Q: Which surface of the target does this nanobody cover? The target is a DUF4873 domain-containing protein from Streptomyces.

Target sequence: MGRYNEQATMLIDGVAYPVHAKLEGYFESEETQSFSGKSRVRGHPVWGGTVQTNAQDLTWTIHNAEELILRAEDGREGPFTVSDDNGEGVLRIRGNGRAPFDI

Starting nanobody: QVQLVESGGGSVQAGGSLRLSCAASGVTSLIIIMGWFRQAPGKQREFVAAISFLFDTLYYADSVKGRFTITRDNAKNTMYLQMDSLKPEDTAVYYCNALVKISSKRRVNYWGQGTQVTVSS

Folding the sequences together gives this model.
């Protein structure tokens, strides 16, 4: 299981906003058939956690967004969706593709 | 056609209260979020409060927290803004907005006409 607990950038339709991200992630395991029987291969990435921002006024922008991307400090990016919002600038997010950090 | 109609604006002395309403008609699709914005003369339109239908969460601008309360009546497709402890700096035209999902890939913002709120010293 990988973890990320650092500064990051939230891209809302390409516009950058500073956030603090606390993320966890892993690859699902999948079974496949081989000559020697079952084997396990790396499945899809599962990642998510929270992002914290100072800006309450981003609510409208986020709800209108067609694309949400999280950019880690090293520049890697991963798409995500918002699964919950506490109304105080903390968003719970779910990854929607590759993770932007080592998992 | 989706239409938003604001009401409840008017004049009040500082410390007073007003209740704004935003009635949505013609809505046959999913409302994602509804909210209030305001614009004072010579200033940019600014966010006031919103209610997310996706997260069932309320949002308030810092300048109105503790004084304004947003609620909704799902049966009437109506959103309300209770404004208490009004200050002269709350004077503005207040606009209602609804973001509606009209298809799997298309969302449209609808705006009301605005209602004037005037707070006298």

A: It covers a helix bearing the target's T59, W60, H63 and N64, plus a strand and loop from V82 to G87. Numbering runs sequentially along each chain, with no antibody scheme. All structures and binding effects here are computed predictions, not experimental findings.

Q: In the binder's CDR2, A50 rests against target W60, while S52 touches and hydrogen-bonds to target H63. Does A50L with S52T hurt or help binding?

A: It hurts, by prediction. The variant has no reliable pose. The larger side chains may crowd the helix, but neither swap can be blamed alone.

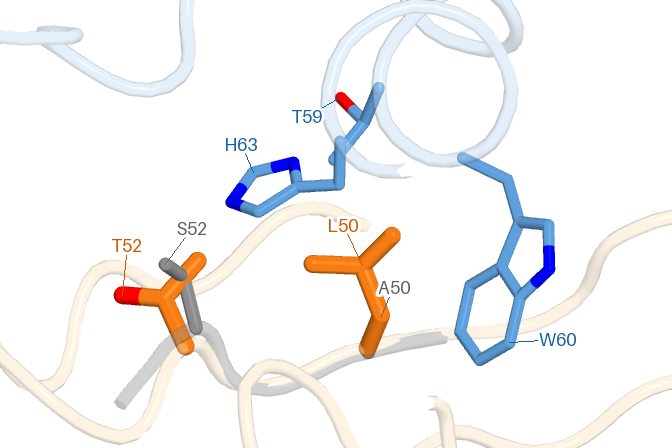
A50L and S52T overlaid on the earlier pose, with old side chains gray, new ones orange, and target T59, W60 and H63 blue. Dashes in these pictures mark polar contacts in a single prediction; the discussion ignores those that don't recur across predictions.

Q: Binder I33, in CDR1, touches target W60 and H63. Is the I33V variant going to bind worse?

A: Yes, it is predicted to be worse, and its placement is uncertain. Valine is one carbon smaller and may leave a gap against those rings.

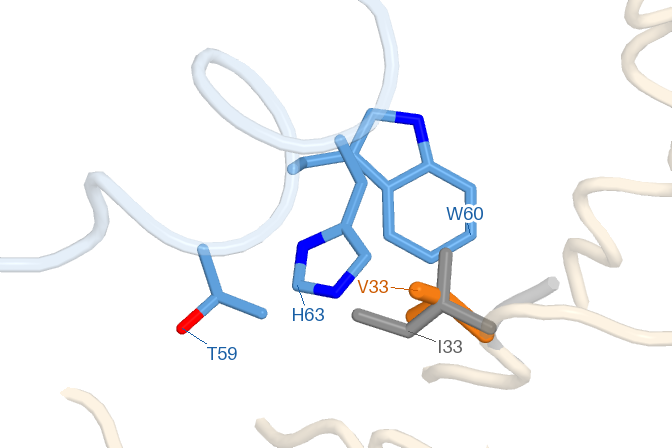
I33V with target T59, W60 and H63.

Q: At that same position, can I order I33L without worrying about losing binding?

A: Yes, predicted binding holds steady. Leucine keeps both contacts and reaches target T59, while binder F47 touches W60 and binder N97 hydrogen-bonds to it. Hydrophobic volume seems to matter more here than branching. With no clear gain, I33 stays.

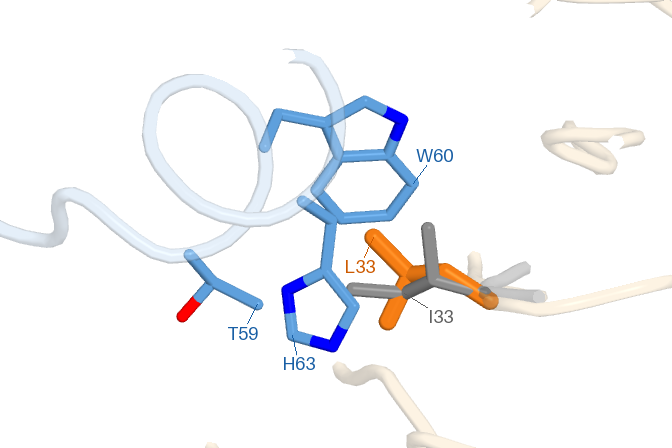
I33L with target T59, W60 and H63.

Q: Binder R107, in CDR3, hydrogen-bonds to the backbone of target H63. Is the R107M variant stronger or weaker than the running best?

A: Weaker in the prediction, with no dependable pose. Methionine's side chain cannot donate that hydrogen bond, which may explain the drop.

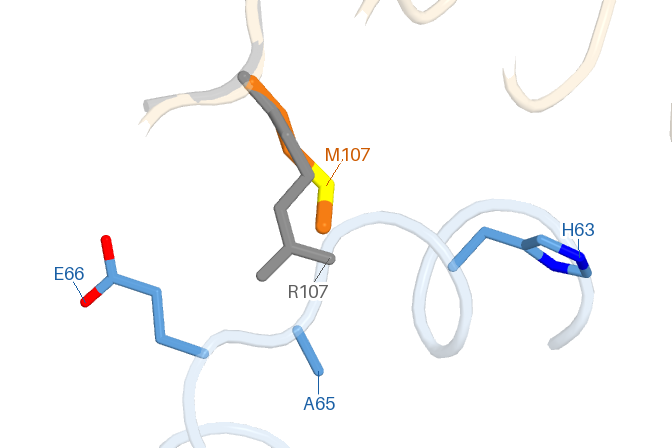
R107M overlaid on the earlier pose, with target H63, A65 and E66.

Q: Also in CDR3, K105 has no lasting target contact, and N109 hydrogen-bonds to target N64. How would you characterise K105R with N109D?

A: Impaired binding is predicted, and the new contacts are unclear. Aspartate removes an amide donor and adds negative charge near an acidic target, a plausible cost, though the swaps are not separated.

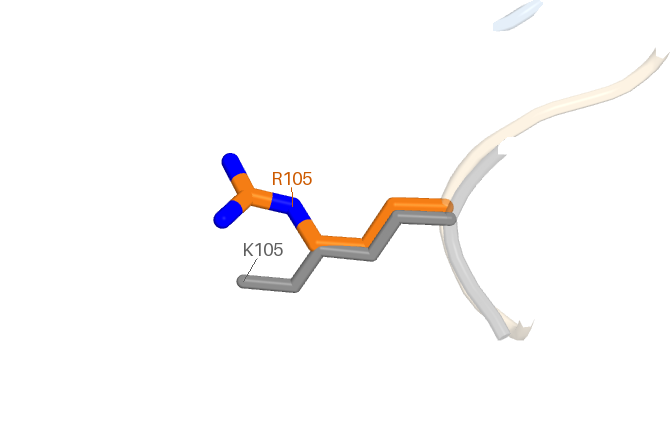
K105R overlaid on the earlier pose, with no target residue near enough to draw.

Q: Binder T57, in CDR2, hydrogen-bonds to the backbone of target D85. L99, in CDR3, lies against target H63 and N64. Does T57K with L99I hurt or help?

A: It helps greatly in the prediction, and this variant becomes the running best. K57 forms a salt bridge with target D84, and I99 reaches W60 while keeping H63 and N64. Elsewhere in the binder, I32 meets H63, N97 hydrogen-bonds to W60, and Y59 moves its hydrogen bond with D85 to that residue's backbone. Charge pairing and a closer fit to the helix may both contribute, in unknown shares.

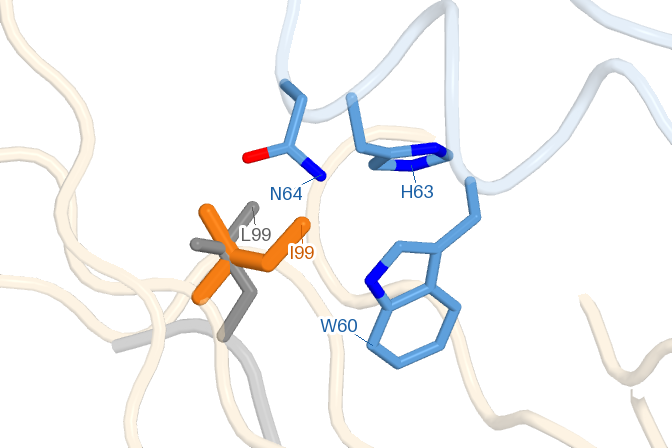
L99I with target W60, H63 and N64.

Q: Besides that bond, Y59 in CDR2 touches target T59, D85 and G87. Binder R107 bonds to the H63 backbone and touches N64. Will the variant with Y59L and R107K bind worse?

A: Yes, far worse, by prediction. L59 keeps only target T59, whereas K107 retains arginine's contacts and adds a hydrogen bond to the backbone of target A65. Losing tyrosine's reach and hydroxyl looks the likelier cause, though it is not isolated.

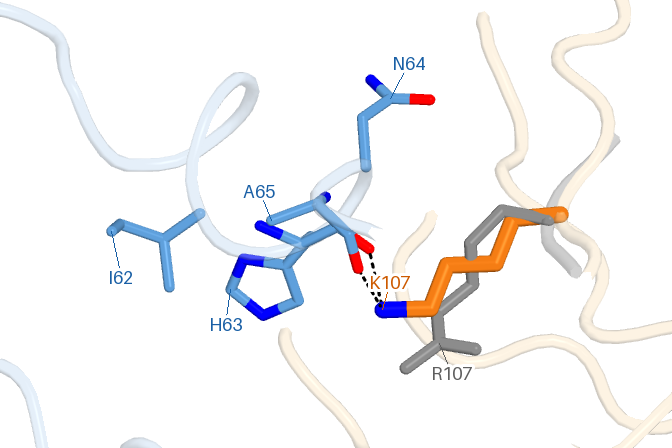
R107K with target I62, H63, N64 and A65.

Q: Binder S103, in CDR3, makes no consistent target contact. Can I order S103T without losing binding?

A: Yes, binding is expected to stay about level. Threonine finds no steady partner either, which probably explains the indifference. The running best keeps S103.

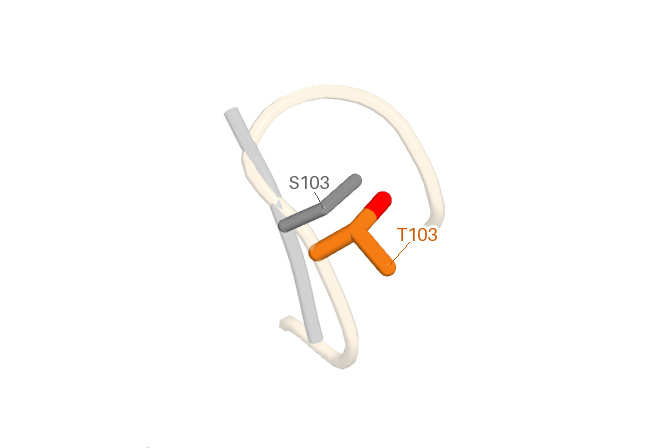
S103T, with no target residue near enough to draw.

Q: Binder N97, in CDR3, touches target W60 and hydrogen-bonds to it. Is the N97R variant stronger or weaker than the running best?

A: Stronger, as modelled, so it is carried forward. R97 lies against W60 without the hydrogen bond, and binder N109 also loses a bond to W60. Arginine may spread well over the indole ring, but the contacts do not clearly explain the gain.

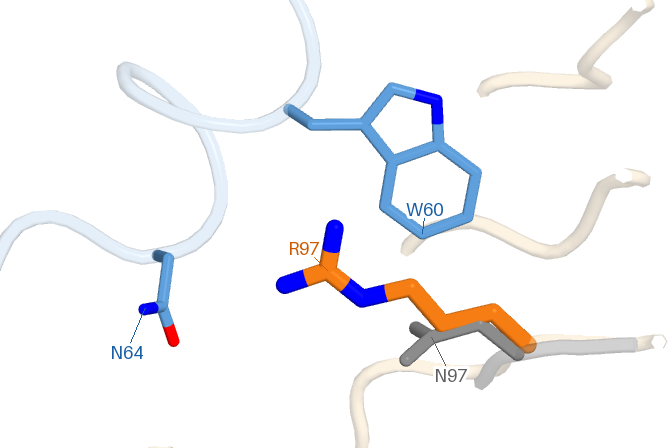
N97R with target W60 and N64.

Q: Binder G35, in CDR1, just grazes target W60, where R97 now rests. Characterise the outcome of G35S with R97N.

A: Improved binding is predicted, giving a new running best. S35 still only grazes W60, and N97 regains its hydrogen bond. Binder F47 meets target D57, while binder I33 and A50 lose touch with W60. Only S35 distinguishes this variant from the running best before N97R, so serine appears beneficial, perhaps by subtly reseating the binder.

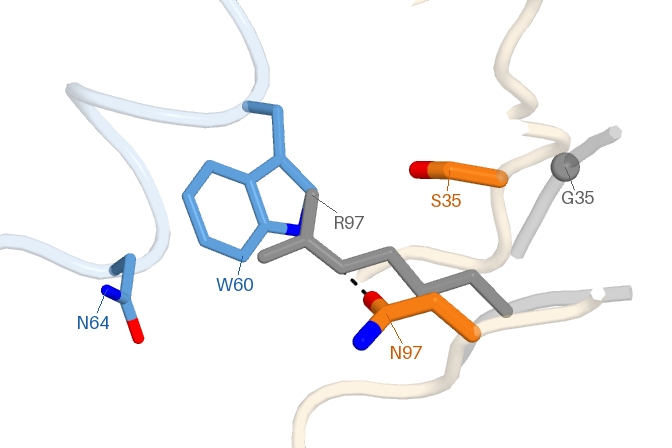
G35S and R97N with target W60 and N64.

Q: Binder Y59 still spans target T59, D85 and G87, and binder N109 bonds to N64. Say whether Y59T with N109W hurts or helps.

A: It hurts predicted binding badly, and no trustworthy pose emerges. Threonine probably cannot span tyrosine's contacts, and tryptophan may crowd the helix. Either or both could be responsible.

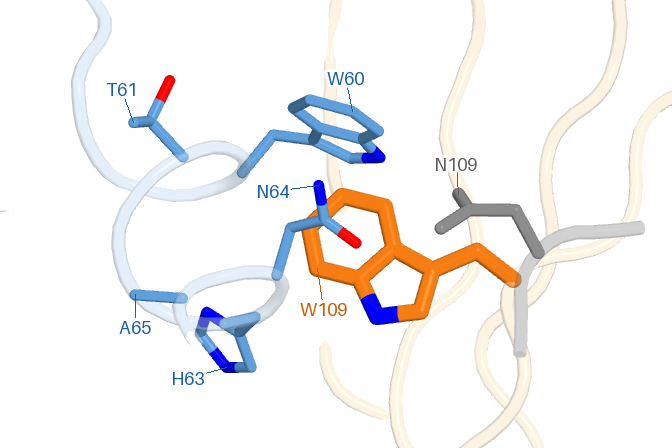
N109W overlaid on the earlier pose, with target W60, T61, H63, N64 and A65.

Q: With binder N97 again touching and bonding to target W60, is the N97Y variant going to bind worse?

A: Yes, it is computed to be far worse, with its position unresolved. Size alone is an unlikely reason, since arginine is accepted here. A rigid ring may fail to fit where a flexible chain can.

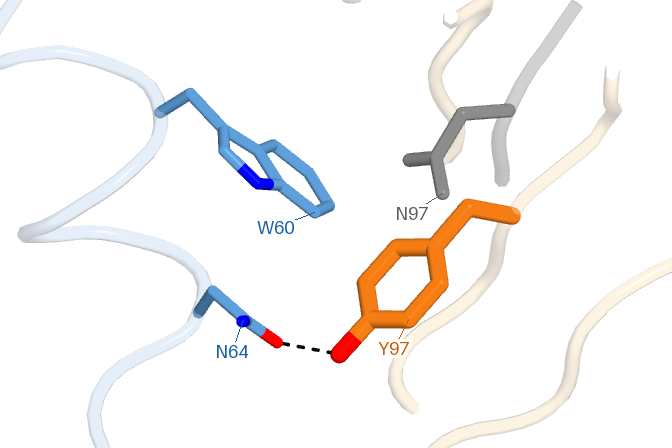
N97Y with target W60 and N64.

Q: Binder I99 sits against target W60, H63 and N64. Can I order I99H without worrying about binding?

A: No, predicted binding drops sharply. H99 touches and hydrogen-bonds to N64 but gives up W60 and H63. Binder S52 gains contact with H63, while I32 loses it and R107 stops touching N64. A polar bond apparently cannot replace hydrophobic packing across the helix.

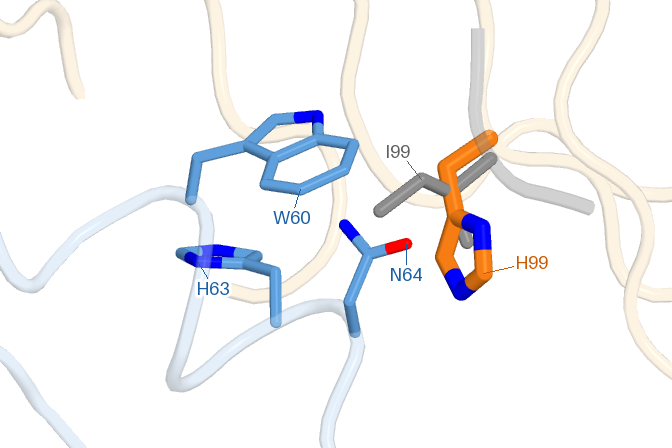
I99H with target W60, H63 and N64.

Q: Binder K57 forms a salt bridge with target D84. Is the K57E variant stronger or weaker than the running best?

A: Much weaker, by prediction, and it cannot be placed reliably. Glutamate would remove the salt bridge and probably repel target D84 and D85.

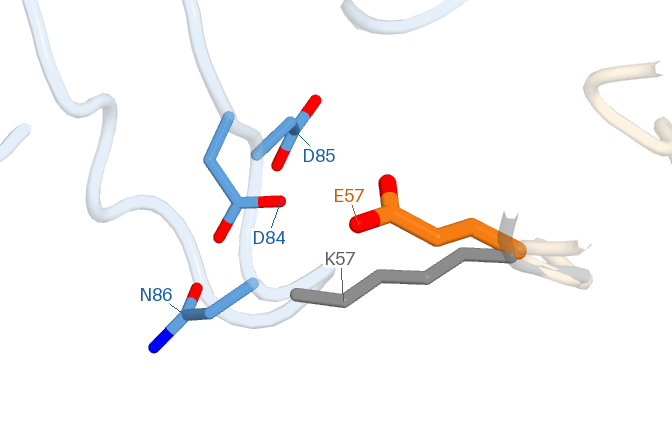
K57E overlaid on the earlier pose, with target D84, D85 and N86.

Q: Binder S35 lightly brushes target W60, as binder K105 does target E66. How would you characterise S35K with K105Y?

A: Severely impaired binding is predicted, with no settled pose. Lysine may be too long and too charged for the space beside W60, though K105Y could contribute.

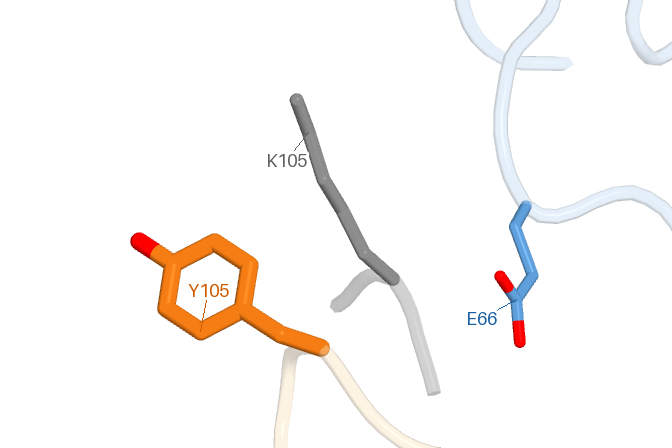
K105Y overlaid on the earlier pose, with target E66.

Q: Binder L54, in CDR2, leans on target H63. Does L54F hurt or help?

A: It hurts a great deal in the prediction. F54 only skims target H63 and V82, although binder I33 gains contact with target T59. The broad ring presumably cannot nestle where leucine does.

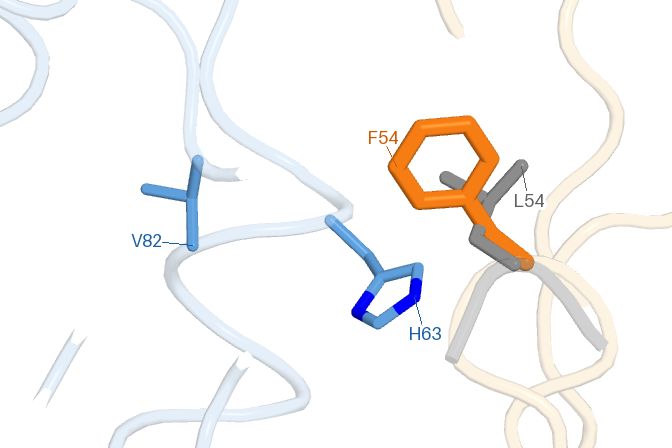
L54F with target H63 and V82.

Q: Which design is best overall?

A: The one carrying G35S, T57K and L99I. It is predicted to bind far better than the start, with a confidently modelled interface.

Final nanobody: QVQLVESGGGSVQAGGSLRLSCAASGVTSLIIIMSWFRQAPGKQREFVAAISFLFDKLYYADSVKGRFTITRDNAKNTMYLQMDSLKPEDTAVYYCNAIVKISSKRRVNYWGQGTQVTVSS

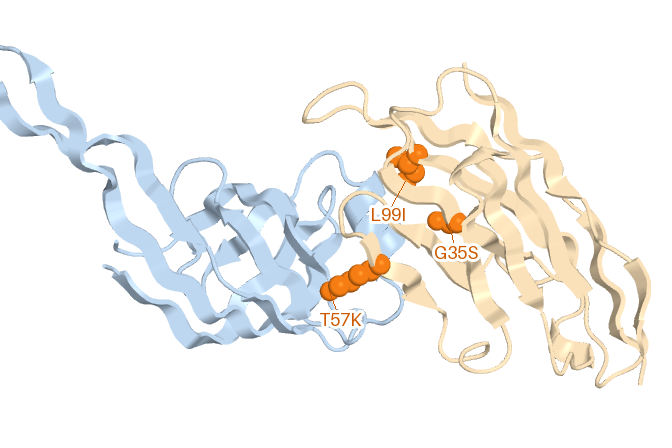
The whole final complex, with the target pale blue, the binder pale orange, and side chains that differ from the start as orange spheres.

Q: What does this target want from a binder?

A: The predictions favor snug hydrophobic packing around target W60 and H63, supplied by binder I32, I33, F37, L54 and I99. Hydrogen bonds surround it, from binder S52 and R107 to H63, N97 to W60, and N109 to N64. Serine suits binder position 35, and flexible arginine is also accepted at 97 alongside G35.

Along the target's acidic strand, they favor a positive side chain at binder position 57, facing D84. The binder's aromatic F55 and Y59 link that strand to the helix.

They argue against negative charge at binder position 57, a smaller side chain at 33, methionine at 107, and the rings tried at 54, 97 and 99. Replacing Y59 or N109, enlarging A50 and S52, or putting lysine at 35 also looks risky, though that evidence comes only from paired swaps.